Redesigning a minibinder for GTP cyclohydrolase 1

Our target is GTP cyclohydrolase 1 from Xylella fastidiosa: MDHSKQQNASITQAQAEEAVRTLLRWAGEDPTREGLLDTPRRVVEAYGDWFSGYREDPHDYLQRTFEEISCYDEMIVLRNITYESHCEHHMAPIIGKVHVGYLPNGKVVGISKLARVVESYARRFQIQEKMTAQIAACIQDTLTPRGVGVVIEGAHACMTTRGIHKRGVSMVTSKMLGTFREDARTRAEFLQFIEVGTNVIDL

Our starting binder is: GSGLSDMTVYMQFDGRMVVFKNNGKSFDDFYKREKERFKKEDPDFDFDKFWNKHKDFFKRLWDDI

Here is the predicted structure of the unmutated complex.
Amino acid sequence: MDHSKQQNASITQAQAEEAVRTLLRWAGEDPTREGLLDTPRRVVEAYGDWFSGYREDPHDYLQRTFEEISCYDEMIVLRNITYESHCEHHMAPIIGKVHVGYLPNGKVVGISKLARVVESYARRFQIQEKMTAQIAACIQDTLTPRGVGVVIEGAHACMTTRGIHKRGVSMVTSKMLGTFREDARTRAEFLQFIEVGTNVIDL
Amino acid sequence: GSGLSDMTVYMQFDGRMVVFKNNGKSFDDFYKREKERFKKEDPDFDFDKFWNKHKDFFKRLWDDI
Repeated sequence: MDHSKQQNASITQAQAEEAVRTLLRWAGEDPTREGLLDTPRRVVEAYGDWFSGYREDPHDYLQRTFEEISCYDEMIVLRNITYESHCEHHMAPIIGKVHVGYLPNGKVVGISKLARVVESYARRFQIQEKMTAQIAACIQDTLTPRGVGVVIEGAHACMTTRGIHKRGVSMVTSKMLGTFREDARTRAEFLQFIEVGTNVIDL
Repeated sequence: GSGLSDMTVYMQFDGRMVVFKNNGKSFDDFYKREKERFKKEDPDFDFDKFWNKHKDFFKRLWDDI
């Protein structure tokens, strides 16, 4: 619980709201006009949800494992974990999908736990490449699997609003560890799982 | 997390792919969906024997979603 306590200990809500008013004025707006009167409060309160990942340690989600299938050794693939994040460069939204695969080596976690790890890292100011590596490392460090693959597809508002026109642009980043890095067949199988069925409705 | 409820999980059992999808439906709906999917793939497969072999574990995985 490294960042959230530092944030909350030194800053009041009133101080955060005034910072938002300052940014509104810098942008050329009047924060006293009717449409913006509640905007500072709404932004500050939304930050509590958007950045809740700073109040968590994602490793905690992976501590409980299923003992009765500890010998399970097939690839487990989680596909289409939707996420929302914010780019640390300009604080602009990122929306996208994360795909995770791992080959267990004695430890299998509940299905929702990996999605919670993703959400915890996403609810921070992020760099997509860093987030990809953080998720992979968290899985590697806690489950010690034979291999891990993480692929992130992100649409970055800062790229579409500051120079790169939106034409379905998505940044794709990946991190492959262990057998996913070393064995092309394992990696190809994972990539097939995450590319197949983008048009499959409800399976 | 509610924002992540649309994910799909793929796991193999006895060489057969089981697809877990949390879309607000019940475990019974999961059974029915997988039975129909298996039937389309291999109409002669004894799905209920396969399901009964693994269903306690499937239920645990499903309840974790």

Every structure and binding outcome here is a computer prediction, not a measurement.

We begin with asparagine in place of Gly3 and tyrosine in place of Ile65. Computed binding is about level with the starting design, which remains our template, the best design so far. Asn3 keeps a backbone hydrogen bond to the target's Thr82 and adds packing there, while Tyr65 meets target Ile111 as isoleucine did. The extra bulk brings no net gain.

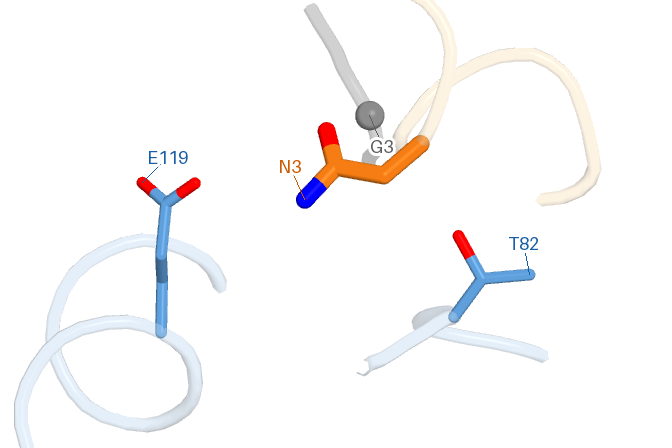
Asparagine (orange) in place of Gly3 (gray), with target residues Thr82 and Glu119 in blue. The close-ups each come from a single predicted structure, whose polar contacts are dashed; the description keeps to bonds found in a majority of the models.

Next we put glutamate in place of Thr8, lysine in place of Gln12, tyrosine in place of Leu61 and leucine in place of Ile65. The modelled interface deteriorates. Glu8 and Lys12 form salt bridges with the target's Arg79 and Glu189, and Tyr61 hydrogen-bonds to the backbone of target Val109. But the binder's Leu4, Tyr10 and Asp64 all lose contacts, which may outweigh these gains.

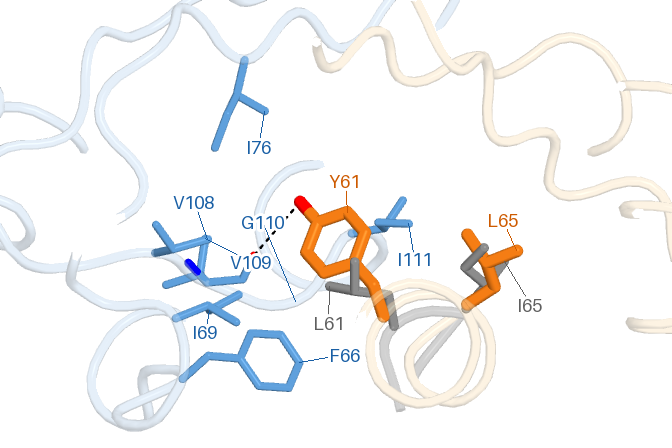
Tyrosine and leucine in place of Leu61 and Ile65, near target Phe66, Val109 and Ile111.

Now take alanine in place of Val9, isoleucine in place of Tyr10, lysine in place of Arg60 and asparagine in place of Asp64. This variant scores far below the template, with no reliable placement on the target. Val9 and Tyr10 normally cover hydrophobic target residues, including Leu78 and Phe193, so trimming both may remove too much packing.

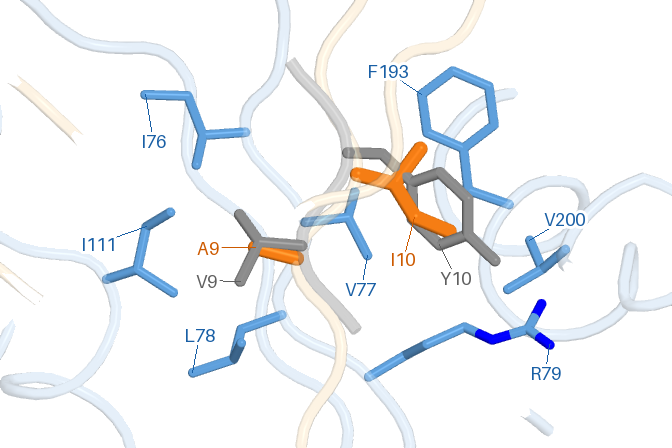
Alanine and isoleucine in place of Val9 and Tyr10, near target Leu78 and Phe193.

With only isoleucine in place of Tyr10, computed binding hardly moves. The backbone hydrogen bond to target Val77 survives, although the ring's packing against the target's Val77, Arg79 and Phe193 is gone. The ring thus seems dispensable, and its removal alone cannot explain the previous drop.

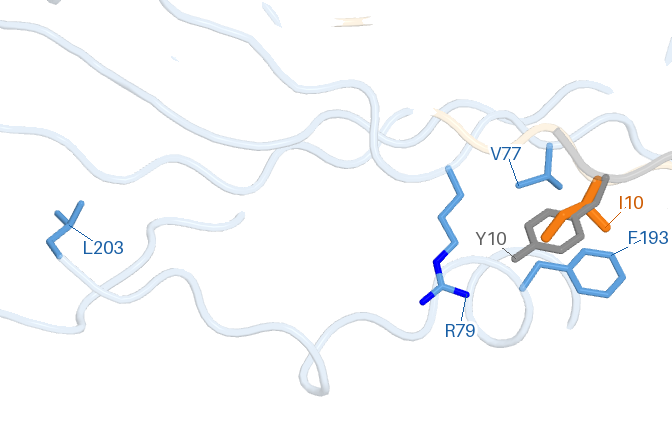
Isoleucine in place of Tyr10, beside target Val77, Arg79 and Phe193.

Consider aspartate in place of Met7, methionine in place of Thr8 and tyrosine in place of Ile65. Computed binding goes down sharply, and the bound arrangement is uncertain. Met7 rests against the target's Leu78, Ile81 and Ile111. Putting a charge in that oily patch is plausibly costly, though this variant doesn't isolate the effect.

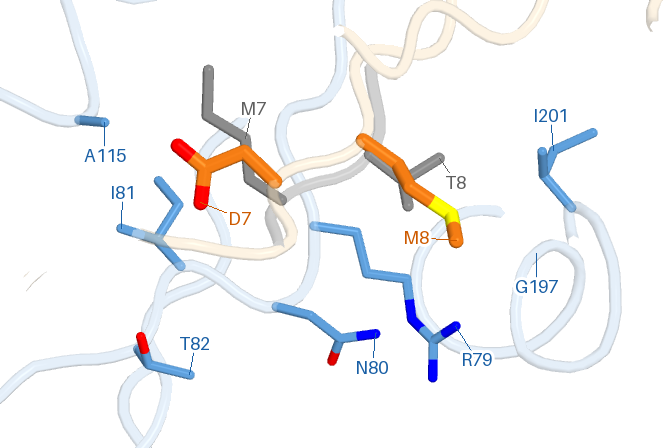
Aspartate and methionine in place of Met7 and Thr8, near target Arg79 and Ile81.

At the binder's C-terminus, tyrosine in place of Asp64 and aspartate in place of Ile65 are predicted to weaken binding. Asp65 gains salt bridges to the target's Lys113 and Arg116. However, the old isoleucine's packing on target Ile111 disappears, along with Asp64's hydrogen bonds to target Ile111 and Ser112. The new charge pairs apparently don't compensate.

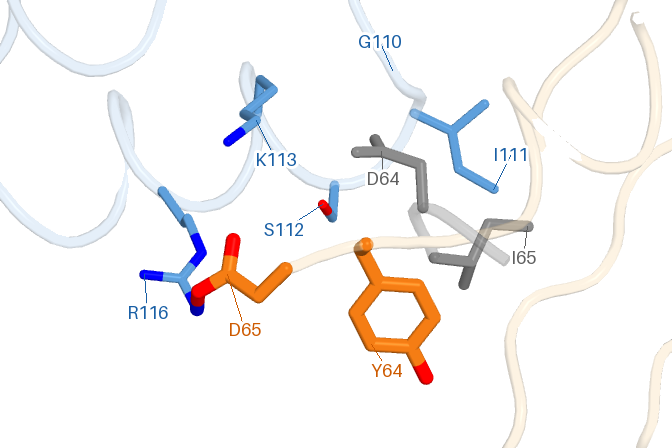
Tyrosine and aspartate in place of Asp64 and Ile65, near target Ser112, Lys113 and Arg116.

In the binder's strands, we try methionine in place of Val9 and tyrosine in place of Phe20. The variant scores below the template and yields no trustworthy complex. Val9 sits against target Leu78 and Ile111, where a longer side chain might crowd. Phe20 has no steady target contact, so any effect there may be indirect.

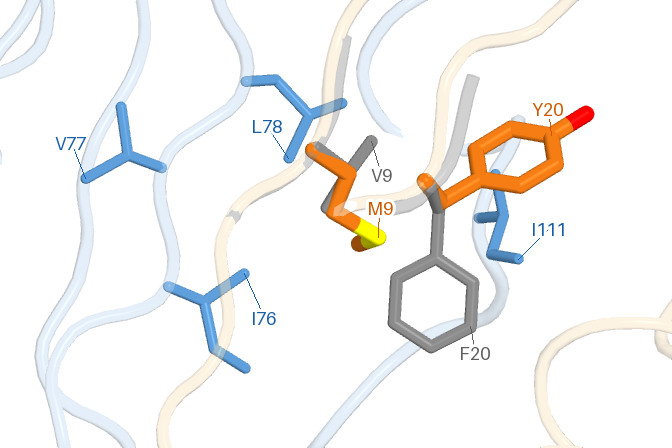
Methionine and tyrosine in place of Val9 and Phe20, with target Leu78 and Ile111.

Another variant has proline in place of Asp6, phenylalanine in place of Tyr10, methionine in place of Phe13 and arginine in place of Asp64. Computed binding goes far down. The structure is too uncertain to show why. Possible causes include losing Phe13's ring against target Tyr72 and reversing the charge that faces target Ser112.

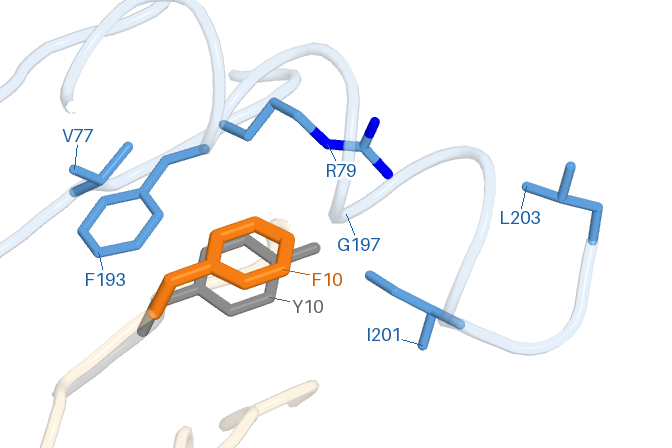
Phenylalanine in place of Tyr10, near target Val77, Arg79 and Phe193.

We return to tyrosine in place of Leu61 and leucine in place of Ile65, now by themselves. The modelled interface improves slightly, and this becomes the template. From the binder's second helix, Tyr61 keeps the packing on target Phe66 and Ile111, adds target Gly110, and hydrogen-bonds to the backbone of target Val109. A ring tipped with a hydroxyl seems suited to this mix of greasy side chains and available backbone. Leu65 preserves the contact with target Ile111.

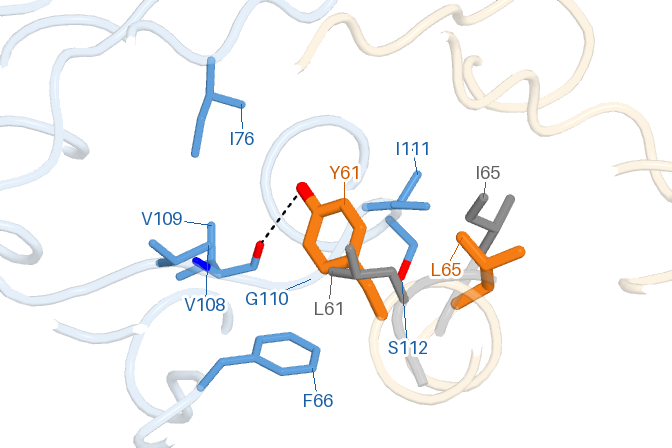
Tyrosine and leucine in place of Leu61 and Ile65, beside target Phe66, Val109, Gly110 and Ile111.

To this template we add alanine in place of Val9, phenylalanine in place of Tyr10 and methionine in place of Gln12. The result scores far below it. Ala9 no longer reaches target Leu78, Phe10 keeps the tyrosine's contacts, and Met12 adds packing on target Glu74 and Phe193. The binder's Tyr61 also loses touch with target Gly110, but these modest shifts don't explain so large a drop.

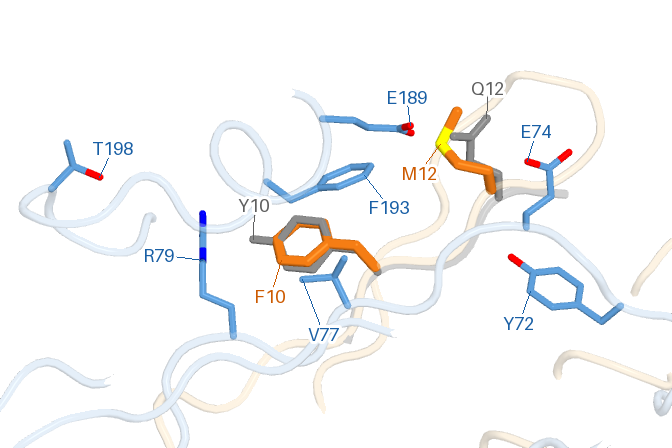
Phenylalanine and methionine in place of Tyr10 and Gln12, near target Glu74, Arg79 and Phe193.

Next come alanine in place of Met7, glutamate in place of Thr8, isoleucine in place of Tyr10 and lysine in place of Gln12. Computed binding goes up, and all four join the template. Glu8 pairs with the target's positive Arg79, and Lys12 with its negative Glu74 and Glu189. Ala7 retains only target Ile81, while Ile10 lies against target Arg79 and Phe193.

Notice that this design differs from our second variant only by Ala7 and Ile10. The same charged pair accompanied a loss there, so perhaps it needs smaller neighbours to let the strand settle against the target.

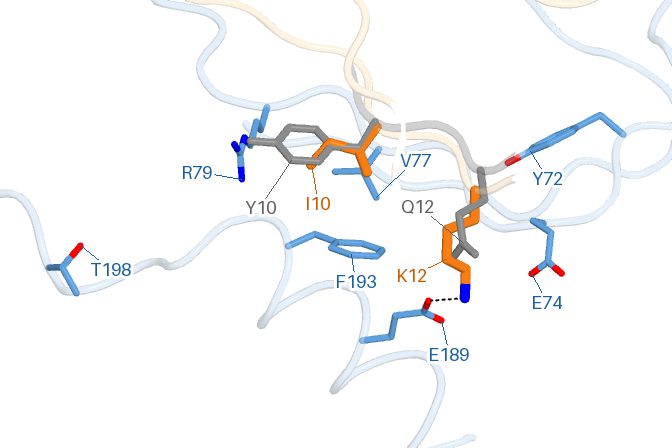
Isoleucine and lysine in place of Tyr10 and Gln12, near target Glu74, Arg79, Glu189 and Phe193.

A single substitution, asparagine in place of Asp64, is predicted to strengthen binding slightly, and we keep it. Either side chain touches target Phe66. The gains appear elsewhere: the binder's Asn22 hydrogen-bonds to target Ser112, and its Leu65 makes a backbone hydrogen bond with target Ile111. Removing the charge may help the binder's tail fit against this stretch.

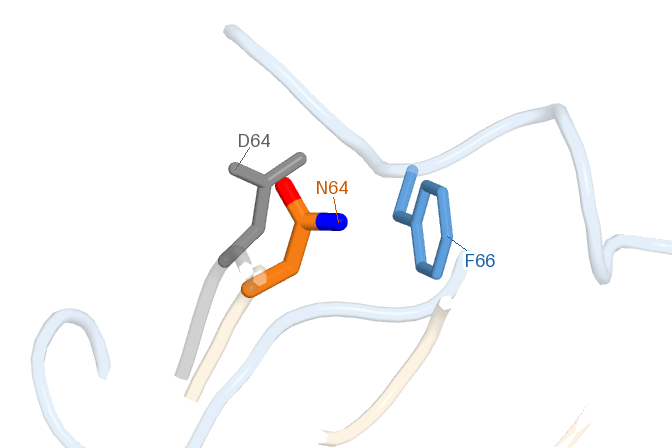
Asparagine in place of Asp64, beside target Phe66.

With tyrosine in place of Asp6 and serine in place of Leu65, the modelled interface deteriorates. Tyr6 gains packing on target Thr82, but the binder's Gly3 loses its hydrogen bonds there. Ser65 still touches target Ile111, yet gives up the backbone-to-backbone bonds with that residue and target Ser112. Either end of the binder could be responsible.

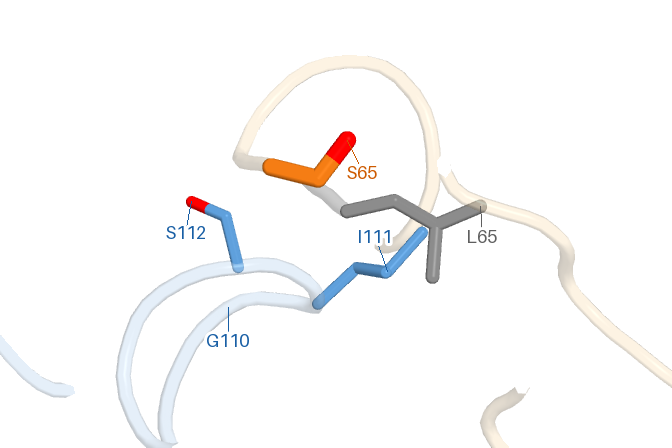
Serine in place of Leu65, near target Gly110, Ile111 and Ser112.

Now we put serine in place of Gly1, threonine in place of Glu8 and methionine in place of Phe13. Computed binding goes down steeply, leaving no dependable structure. Threonine cannot keep the salt bridge to target Arg79, and methionine offers target Tyr72 no aromatic partner. This is the second large drop involving Phe13, though both include other substitutions.

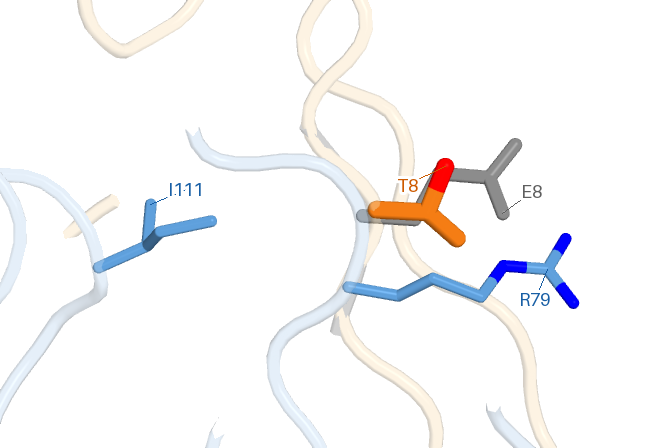
Threonine in place of Glu8, with target Arg79 and Ile111.

Then we try serine in place of Gly3, alanine in place of Val9 and serine in place of Met17. This variant scores above the template and replaces it. Ser3 keeps a backbone hydrogen bond to target Thr82, Ala9 holds target Ile111 but lets go of Leu78, and Ser17 only grazes target Phe193, where methionine packed. These thinner contacts don't explain the gain. Ala9 also appeared in two large losses, so its value may depend on its surroundings.

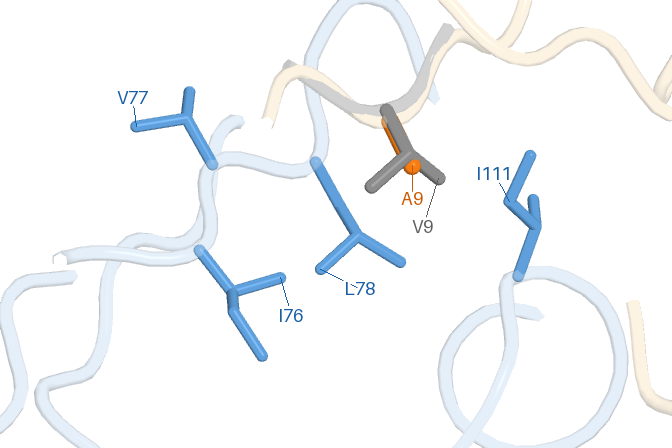
Alanine in place of Val9, near target Leu78 and Ile111.

In the second helix, methionine in place of Phe57 is predicted to weaken binding slightly. Both side chains meet the target's Ile69 and Tyr72, but a rigid ring may fit them better than a flexible chain. Farther away, the binder's Ser3 loses its hydrogen bond to target Thr82.

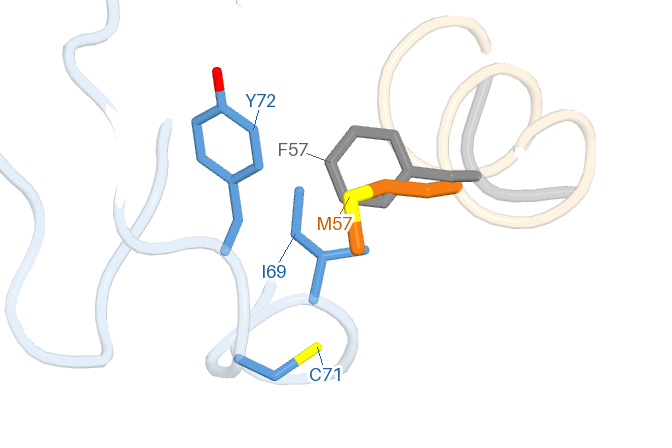
Methionine in place of Phe57, beside target Ile69 and Tyr72.

Take leucine in place of Asp6, methionine in place of Ile10, and phenylalanine in place of both Ser17 and Arg60. Computed binding goes down. Leu6 and Met10 keep the old contacts, while Phe17 adds packing on target Phe193 and Phe60 on target Glu68. Meanwhile the binder's Glu8 and Lys12 lose their packing on target Arg79 and Phe193, suggesting that the added bulk displaces useful contacts.

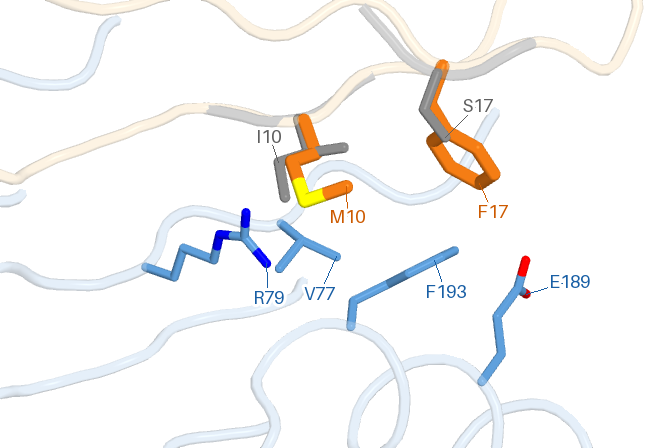
Methionine and phenylalanine in place of Ile10 and Ser17, near target Arg79, Glu189 and Phe193.

With serine in place of Glu8, phenylalanine in place of Lys21 and tyrosine in place of Arg60, the variant scores below the template. Ser8 trades the salt bridge and packing with target Arg79 for a hydrogen bond, probably a poor exchange. Phe21 finds no lasting partner. Tyr60 adds contact with target Glu68, but the binder's Asn22 loses its bond to target Ser112.

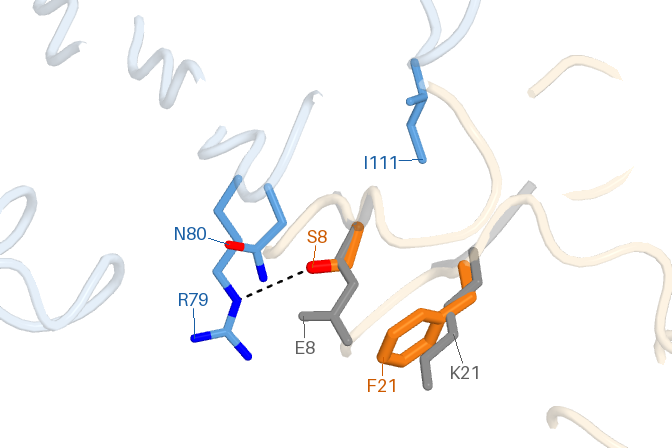
Serine and phenylalanine in place of Glu8 and Lys21, with target Arg79, Asn80 and Ile111.

The best design, then, is the template carrying Ser3, Ala7, Glu8, Ala9, Ile10, Lys12, Ser17, Tyr61, Asn64 and Leu65. It scores far above the start, and its interface is predicted with confidence.

Its sequence is: GSSLSDAEAIMKFDGRSVVFKNNGKSFDDFYKREKERFKKEDPDFDFDKFWNKHKDFFKRYWDNL

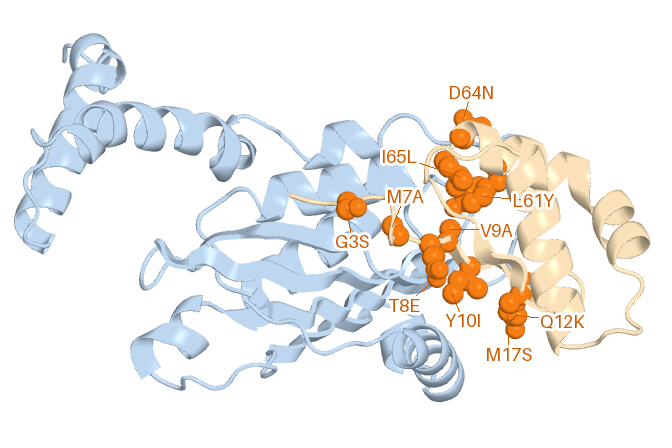
The final complex, with the target pale blue, the binder pale orange and the side chains that differ from the start as orange spheres.

So what does this target want? The predictions favor a binder strand whose backbone, at positions 8, 10 and 12, hydrogen-bonds to the target's Arg79, Val77 and Tyr72. They favor glutamate at 8 and lysine at 12, facing target Arg79 and Glu189, when accompanied by compact hydrophobic residues at 7 and 10. Alanine fits at 9 in that setting. The binder's Met11, Phe13 and Phe57 gather around target Tyr72, with rings apparently preferred at 13 and 57.

Toward the C-terminus, the predictions favor tyrosine at 61 to reach the backbone of target Val109, neutral asparagine at 64 against target Phe66, and leucine at 65 against target Ile111. They caution against a charge at binder position 7, a long side chain at 9, small polar residues at 65 and aromatic bulk at 17 or 60, although each warning rests on combined substitutions. Above all, extra contacts do not guarantee better computed binding, so we have to judge each side chain together with its neighbours.